# Designing a minibinder for an Auritidibacter flavodoxin domain

How does a helical binder grip a patch made of small hydrophobic side chains, exposed backbone and scattered charges? Covering the nonpolar parts is favorable, but every polar group cut off from water needs a new partner. That is the problem posed by this site on a flavodoxin domain-containing protein from Auritidibacter. All structures and binding effects here are predicted by computation, not measured in a laboratory.

Target sequence: MATIVTCDSRHHSTREIADYIVEVLRTTNGSAAVFAELDEVGNNIDNIDALVVLAPIYQGKFSEVASRVILANQAELARKSLFVAAVGIAEQLPQDVSDVLTSYRPRELGYFRGKIDPSVLSGAEKRHVDESEYGDFRDWDAIKRWAQTIGNRGAN

Starting binder, 68 residues: SREEQERSYRAFLLRSKPTPGNAGFLLRVVEALREISDGYSPELKRLIDTIERRAEEVRAVEEEIARQ

Computed backbone of the complex, before any changes:
């Protein structure tokens, strides 16, 4: 399936997840997957079968820029496969974020932990995280499994 | 299955219409298809080549207009 993988990438860690998903979709599912910037989605949505959107949770909310892209393309996405994943620092996806993302009607909703380091935390978040808790918490096996799942479902 | 994938990509390529807005994107899709194309039929490979040529032609015209 022709697939766009896109992300809000204020932090490089989310872009690295997106790039890995492209690789997995190509090598294990035989999908014609490409990365595209968020602002490229609208011009190309009619030429794809599936859209994969990854974005961080900022201050308890899924990325506003990513949400706007999904909402702006809802009519086209009704005829395509939408997959959404949030990237965050908490061990589980917060319920209120899950409710919002579910309202976009993705075929699969994913959640992955990202990096916890001073360059990606807000001031409020830094007050809740001890320096000894910094690190890269990305579970690449879970990301691979999710990519394989969405690749299998992307063809309907 | 490989046969289902080929039918899907053939249908995609047959409905693809390169435009100034999407030609660059379609060329990236062509690159992805070639990377995964081991064992594709000659017919599908020719269709990939056709879409690549058409997308390159659209980009070349767009570049000429931009120079004016």
């Amino acid at each position: 399936m022709a697939t766009i993988v896109t992300c809000d990438s204020r932090h490089h860690s989310t872009r690295e997840i997106a790039d890995y998903i492209v690789e997995v979709l190509r090598t294990t599912n035989g999908s014609a997957a490409v990365f595209a910037e968020l602002d490229e989605v609208g011009n190309n949505i009619d030429n794809i079968d599936a859209l994969v959107v990854l974005a961080p949770i900022y201050q308890g909310k899924f990325s506003e820029v990513a949400s706007r892209v999904i909402l702006a393309n809802q009519a086209e996405l009704a005829r395509k496969s939408l997959f959404v994943a949030a990237v965050g620092i908490a061990e589980q996806l917060p319920q209120d974020v899950s409710d919002v993302l579910t309202s976009y009607r993705p075929r699969e909703l994913g959640y992955f932990r990202g990096k916890i380091d001073p360059s990606v935390l807000s001031g409020a978040e830094k007050r809740h995280v001890d320096e000894s808790e910094y690190g890269d918490f990305r579970d690449w096996d879970a990301i691979k499994r999710w990519a394989q799942t969405i690749g299998n479902r992307g063809a309907n | 299955s490989r046969e289902e994938q080929e039918r899907s990509y053939r249908a995609f390529l047959l409905r693809s219409k390169p435009t100034p807005g999407n030609a660059g994107f379609l060329l990236r899709v062509v690159e992805a298809l070639r990377e995964i194309s081991d064992g594709y039929s000659p017919e599908l490979k020719r269709l990939i080549d056709t879409i690549e040529r058409r997308a390159e032609e659209v980009r070349a015209v767009e570049e000429e207009i931009a120079r004016q």

The binder's first two helices face target strands carrying Ala2, Ile4, Ala32 and Val34, bordered by the target's Arg26, Glu40 and Asp49. Each mutant is made from, and compared with, the best design so far, called the reference.

## 1. Gly21 to Ala

In the model, Gly21 to Ala seems to leave affinity intact. This loop glycine only grazes the target's Asn43 and Asn44, and alanine makes no lasting contact, so there appears to be little at stake. The starting design remains the reference.

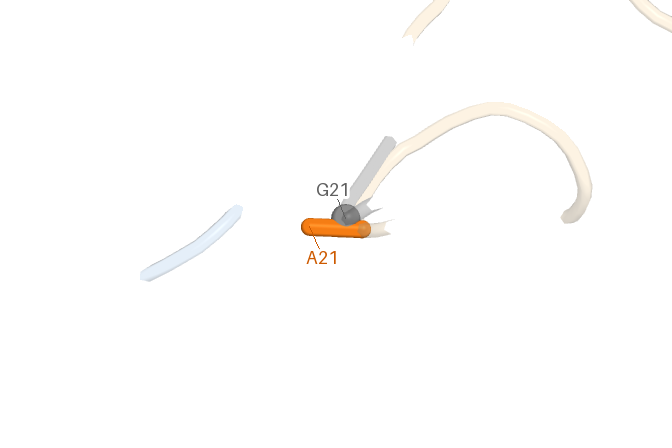
Gly21 to Ala, with no target residue near enough to draw; close-ups show old side chains in gray, new ones in orange and target residues in blue. Only one of the repeated predictions is pictured each time, with dashes for its possible hydrogen bonds; only those that persist from model to model count as bonds in the text.

## 2. Phe25 to Met and Arg28 to His

Against the reference, Phe25 to Met with Arg28 to His computes as strongly negative for binding. Both sit in helix 2, where Phe25 packs against the target's Ile4, Val34, Asn44 and Ile48. Arg28 hydrogen-bonds to the backbone of target Phe35 and forms a salt bridge with Glu40. Histidine is shorter and mostly neutral, a poor substitute, but the mutant has no reliable pose and either change could be responsible.

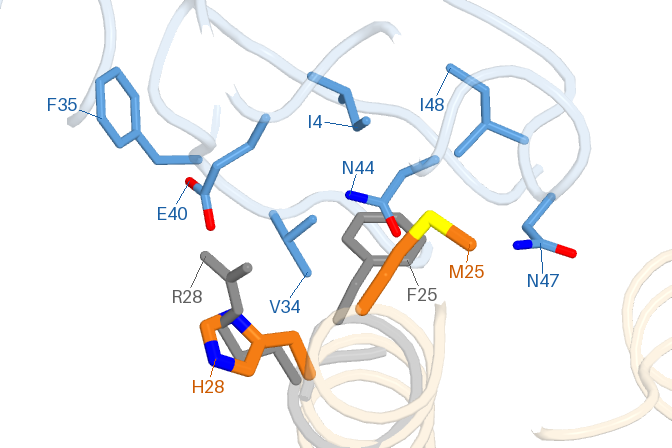
Phe25 to Met and Arg28 to His, laid onto the earlier pose near target Ile4, Val34, Phe35 and Glu40.

## 3. Tyr9 to His and Phe25 to Glu

What Tyr9 to His and Phe25 to Glu produce is much weaker predicted binding. Tyr9, in helix 1, hydrogen-bonds to the target backbone at Met1, Gly30 and Ala32. Histidine may fall short of these, while glutamate brings a charge to a largely nonpolar patch near the target's Glu40. No convincing pose emerges to distinguish these explanations.

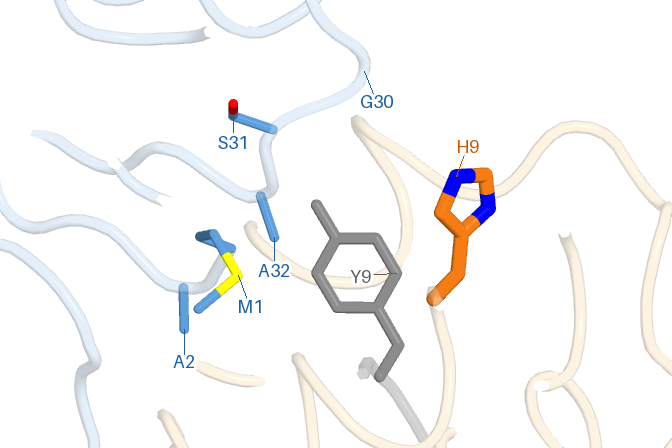
Tyr9 to His, laid onto the earlier pose beside target Met1, Gly30 and Ala32.

## 4. Phe25 to Met and Glu35 to Arg

With Phe25 to Met and Glu35 to Arg in place, predicted binding falls. Glu35, in helix 2, pairs with the target's Arg26, so arginine could turn attraction into repulsion. Methionine also trades a rigid ring for a flexible chain. The pose is uncertain, and neither effect is isolated.

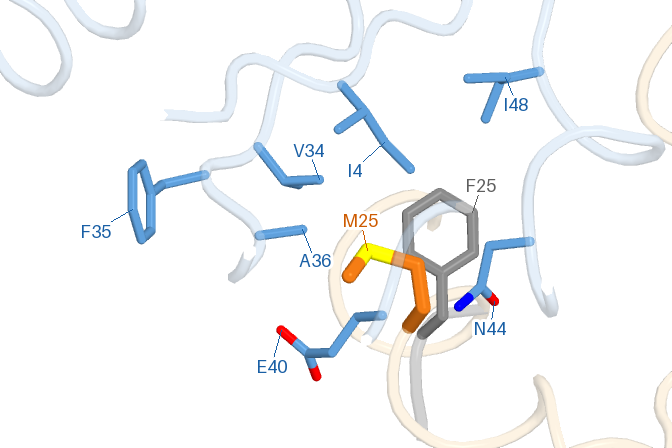
Phe25 to Met beside target Ile4, Val34, Asn44 and Ile48.

## 5. Tyr9 to Phe

Carrying Tyr9 to Phe, the binder forms a modelled interaction that roughly matches the reference's. Removing the hydroxyl removes the backbone hydrogen bonds, and the ring keeps only its packing against target Met1. Perhaps those bonds barely repay the cost of taking the hydroxyl out of water. Tyr9 stays.

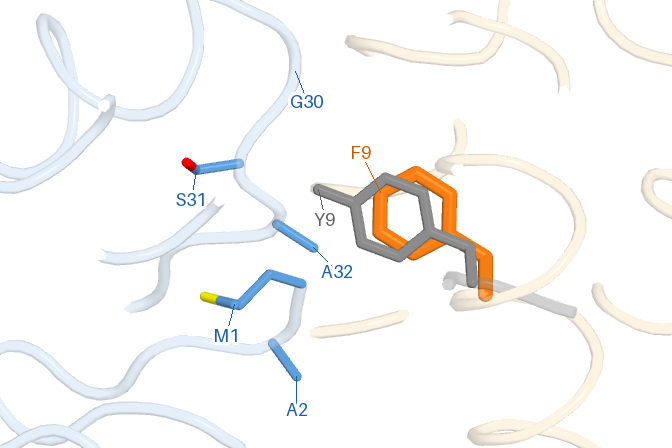
Tyr9 to Phe near target Met1, Gly30, Ser31 and Ala32.

## 6. Asn22 to Leu and Arg28 to Met

Asn22 to Leu with Arg28 to Met seems to diminish predicted affinity. Asn22, in a loop, merely brushes the target's Asn44 and Asn47. The likelier cause is Met28, which can supply neither arginine's charge nor its hydrogen bond, although this paired mutant has no dependable pose to confirm it.

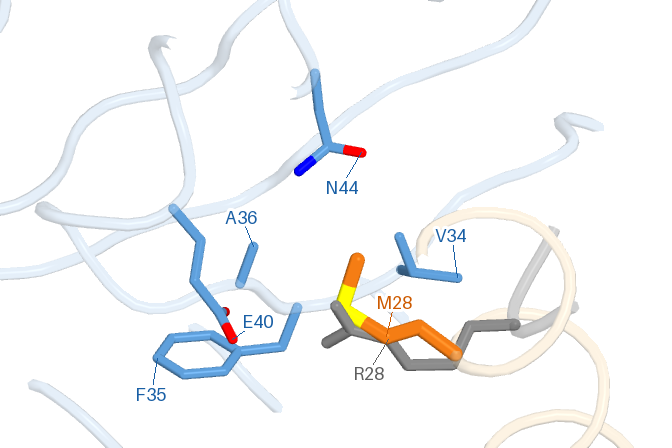
Arg28 to Met near target Val34, Phe35 and Glu40.

## 7. Glu35 to Pro and Ile36 to Ala

For Glu35 to Pro with Ile36 to Ala, the computed outcome is about flat. The salt bridge to target Arg26 disappears, as does Ile36's packing on Arg26 and the Gly30 to Ala32 stretch.

The binder also shifts. Its Tyr9 lets go of target Met1 and Gly30, while new hydrogen bonds join its Gln5 to the Arg26 backbone, its Ser8 to the Met1 backbone, and its Gly21 backbone to Asn43. These may offset the losses. The reference is unchanged.

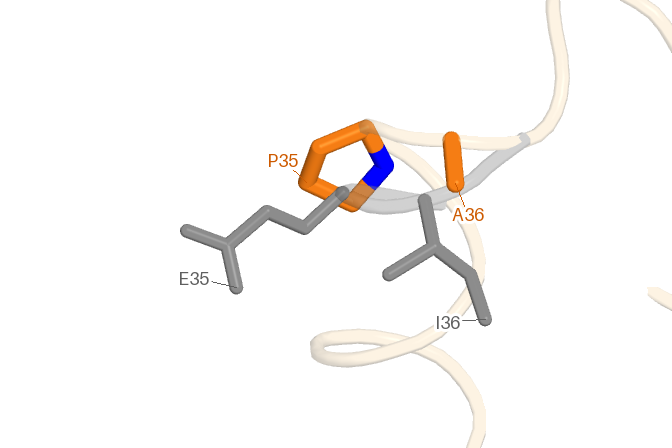
Glu35 to Pro and Ile36 to Ala, with the old binder laid onto the new pose and no target residue near enough to draw.

## 8. Gln5 to Ile

What Gln5 to Ile produces is essentially unaltered binding in the prediction. Early in helix 1, glutamine hydrogen-bonds to the backbone of target Asn29, whereas isoleucine just skims Gly30. That bond is apparently worth little, and the substitution is not kept.

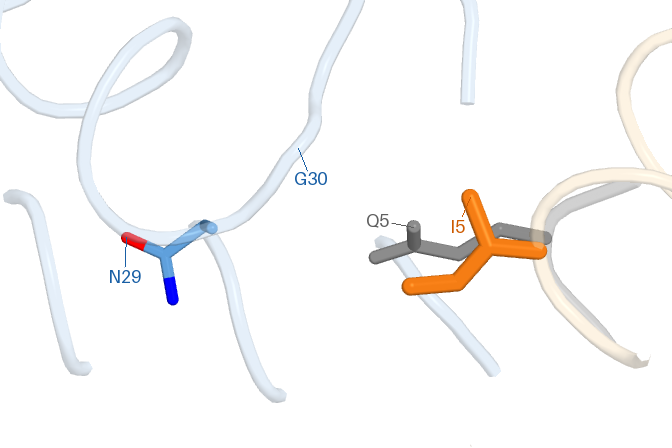
Gln5 to Ile beside target Asn29 and Gly30.

## 9. Val29 to Phe and Ser37 to Asn

With Val29 to Phe and Ser37 to Asn in place, predicted binding rises. From helix 2, valine scarcely reaches the target's Ala32 and Val34, but phenylalanine packs against both and against Ala2. Small target side chains plausibly leave room for a broad ring. Loop position 37 makes no steady contact before or after, so Phe29 is the likelier contributor, though it is not tested alone. Both substitutions enter the new reference.

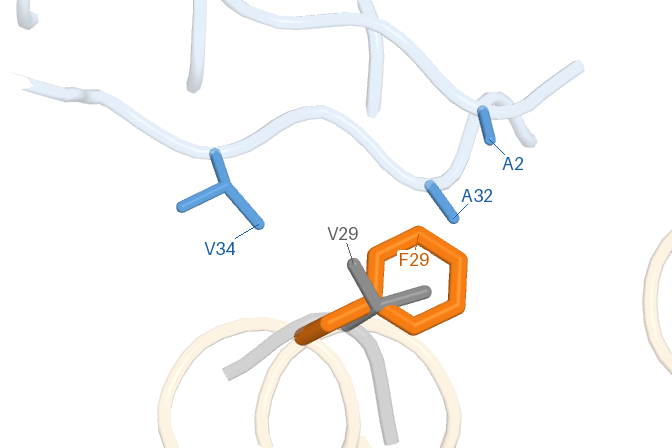
Val29 to Phe against target Ala2, Ala32 and Val34.

## 10. Phe25 to Gln and Ile36 to Tyr

Carrying Phe25 to Gln and Ile36 to Tyr, the binder is predicted to interact far more weakly than the reference. Glutamine puts a polar amide where the ring covered target Ile4 and Val34. Tyrosine may be too bulky for isoleucine's place against target Gly30, Ser31 and Ala32. Without a trustworthy pose, both remain conjectures.

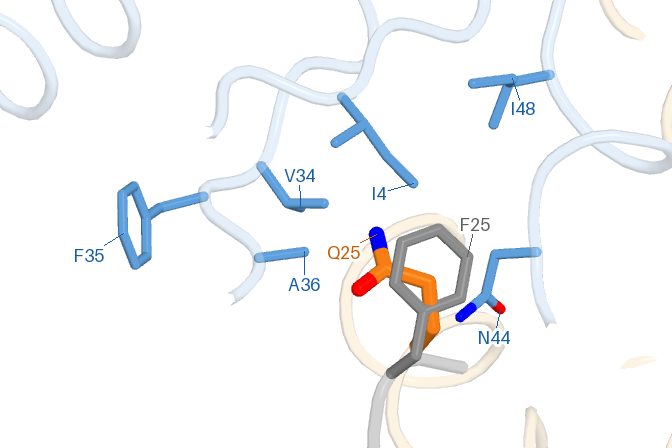
Phe25 to Gln near target Ile4, Val34 and Asn44.

## 11. Arg15 to His and Arg28 to Asn

Arg15 to His with Arg28 to Asn seems, by computation, to diminish affinity sharply. In the reference, Arg15 of helix 1 hydrogen-bonds to the backbone of target Asn47, while Arg28 engages Val34, Phe35 and Glu40. Both replacements give up reach and positive charge beside an acidic surface, a plausible reason why no clear pose appears.

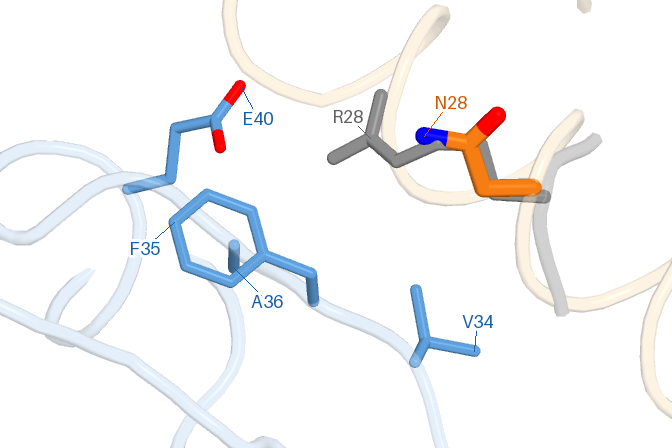
Arg28 to Asn near target Val34, Phe35 and Glu40.

## 12. Arg15 to Gly and Glu35 to Pro

Compared with the reference, Arg15 to Gly with Glu35 to Pro computes as heavily negative for binding. The side chains that held the target's Asn47 backbone and Arg26 are gone, both replacements tend to destabilize helices, and the pose is unresolved. Pro35 was tolerated in mutant 7, which casts suspicion on Gly15, but that was a different background and a shifted pose.

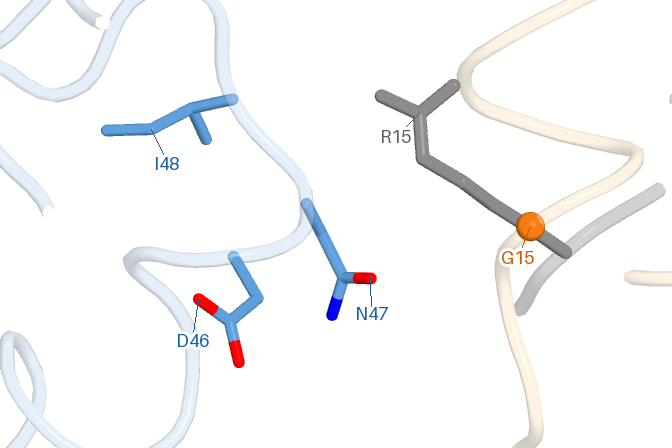
Arg15 to Gly near target Asp46, Asn47 and Ile48.

## 13. Phe25 to Val

What Phe25 to Val produces is much tighter predicted binding. Valine gives up the ring's contacts with target Ile4 and Val34 and rests against Glu40 and Asn44. Meanwhile the binder's Phe29 extends its packing to Thr3 and Ile4, and its Arg15 gains a salt bridge with target Asp49.

The two rings, one helical turn apart, may have been competing for space, so that trimming one lets the other settle. This mutant becomes the reference.

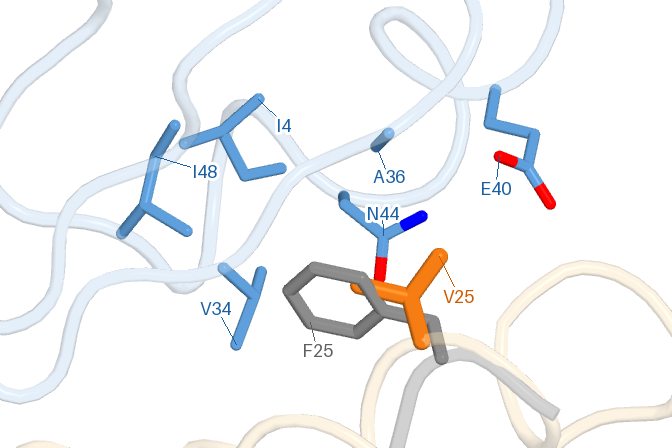
Phe25 to Val among target Ile4, Val34, Glu40 and Asn44.

## 14. Val25 to Leu and Arg28 to Leu

With Val25 to Leu and Arg28 to Leu in place, modelled binding falls steeply. Leu25 reaches target Ile4, Val34 and Ala36, possibly crowding Phe29's territory again. Leu28 still touches Val34 but loses the Phe35 hydrogen bond and the Glu40 salt bridge. The added nonpolar contact apparently cannot compensate, though the two effects are not separable.

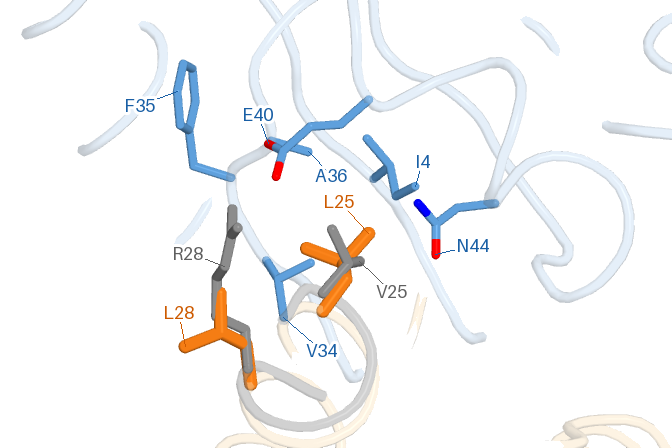
Val25 to Leu and Arg28 to Leu near target Ile4, Val34, Phe35 and Glu40.

## 15. Phe12 to Ile and Val25 to Ile

Carrying Phe12 to Ile and Val25 to Ile, the binder forms a far weaker predicted interaction than the reference. In helix 1, Phe12 spans the target's Ala2 and Asn47, while isoleucine reaches only Asn47. Ile25 keeps valine's contacts and adds Ala36. The binder's Arg15 also loses its hold on Asn47 and Asp49, suggesting that one or both substitutions disturb how helix 1 sits.

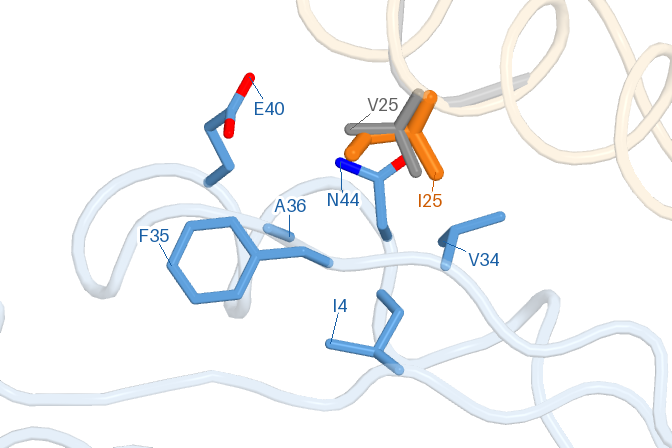
Val25 to Ile near target Ala36, Glu40 and Asn44.

## 16. Phe29 to Tyr

Phe29 to Tyr seems to diminish predicted affinity greatly. Tyrosine gains a hydrogen bond to the backbone of target Thr3 but loses contact with Ile4. Elsewhere, the binder's Gln5 loses its bond to target Gly30, and its Tyr9 releases Met1. Accommodating the hydroxyl probably displaces the binder enough to cost more than the new bond returns. Phe29 stays.

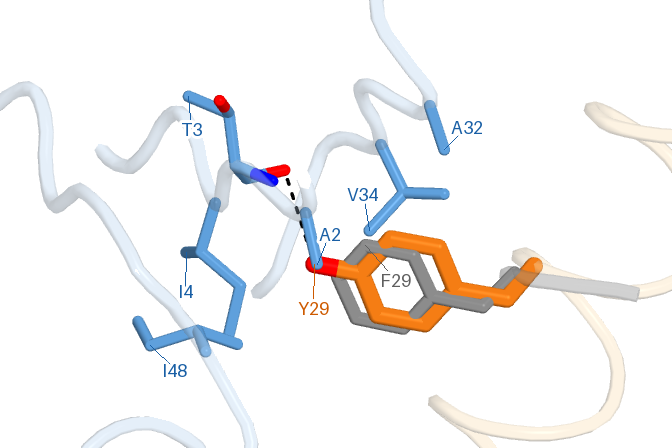
Phe29 to Tyr among target Ala2, Thr3, Ile4 and Val34.

## 17. Asp49 to Ala

Computed against the reference, the binder's Asp49 to Ala is about flat for binding. This helix 3 position has no steady contact with the target as either residue, which fits the result. The substitution is not adopted.

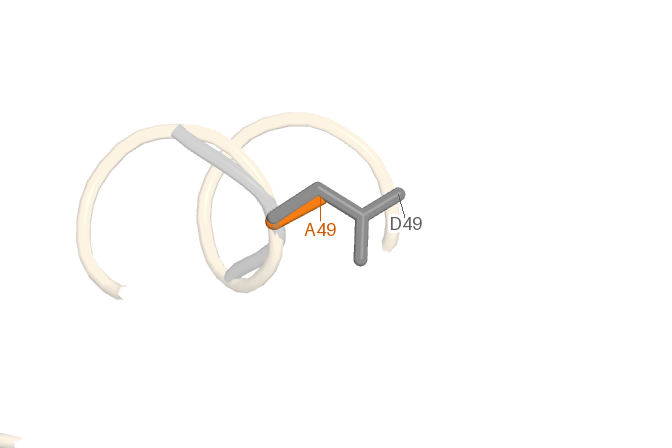
Binder Asp49 to Ala, with no target residue near enough to draw.

## What this target wants

The best design is mutant 13, which carries Phe25 to Val, Val29 to Phe and Ser37 to Asn. It has a confidently modelled interface and is predicted to bind far better than the start.

Final sequence: SREEQERSYRAFLLRSKPTPGNAGVLLRFVEALREINDGYSPELKRLIDTIERRAEEVRAVEEEIARQ

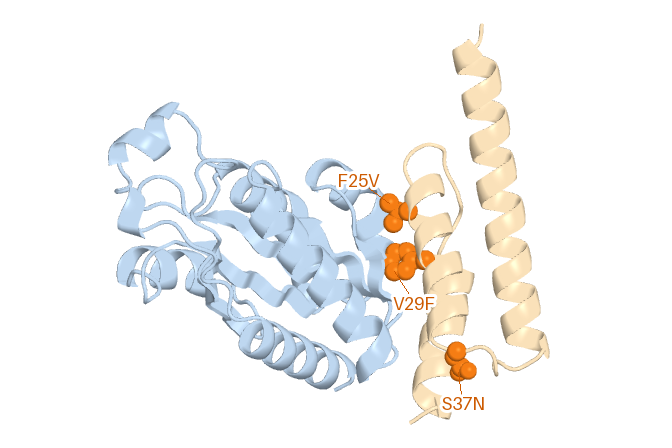
The final complex, with the target pale blue, the binder pale orange and the side chains that differ from the start as orange spheres.

The predictions favor a large, nonpolar ring at binder position 29, lying across the target's Ala2, Thr3, Ile4, Ala32, Val34 and Ile48. Alongside that phenylalanine, they favor a small valine at 25.

Around this center, they favor keeping the binder's Arg28 for the target's Glu40 and Phe35 backbone, Arg15 for Asp49 and Asn47, and Phe12 for Ala2 and Asn47, although each was only changed in paired substitutions. Binder position 9 accepts either tyrosine or phenylalanine, and positions 5, 21 and 49 tolerate the changes tried. The binder's Glu35 and Ile36 suit the surface around target Arg26, but a shifted pose can manage without them.

The predictions argue against a hydroxyl on the ring at 29 and a second ring at 25. More tentatively, they disfavor polar residues at 25 and shorter or uncharged replacements for the two arginines.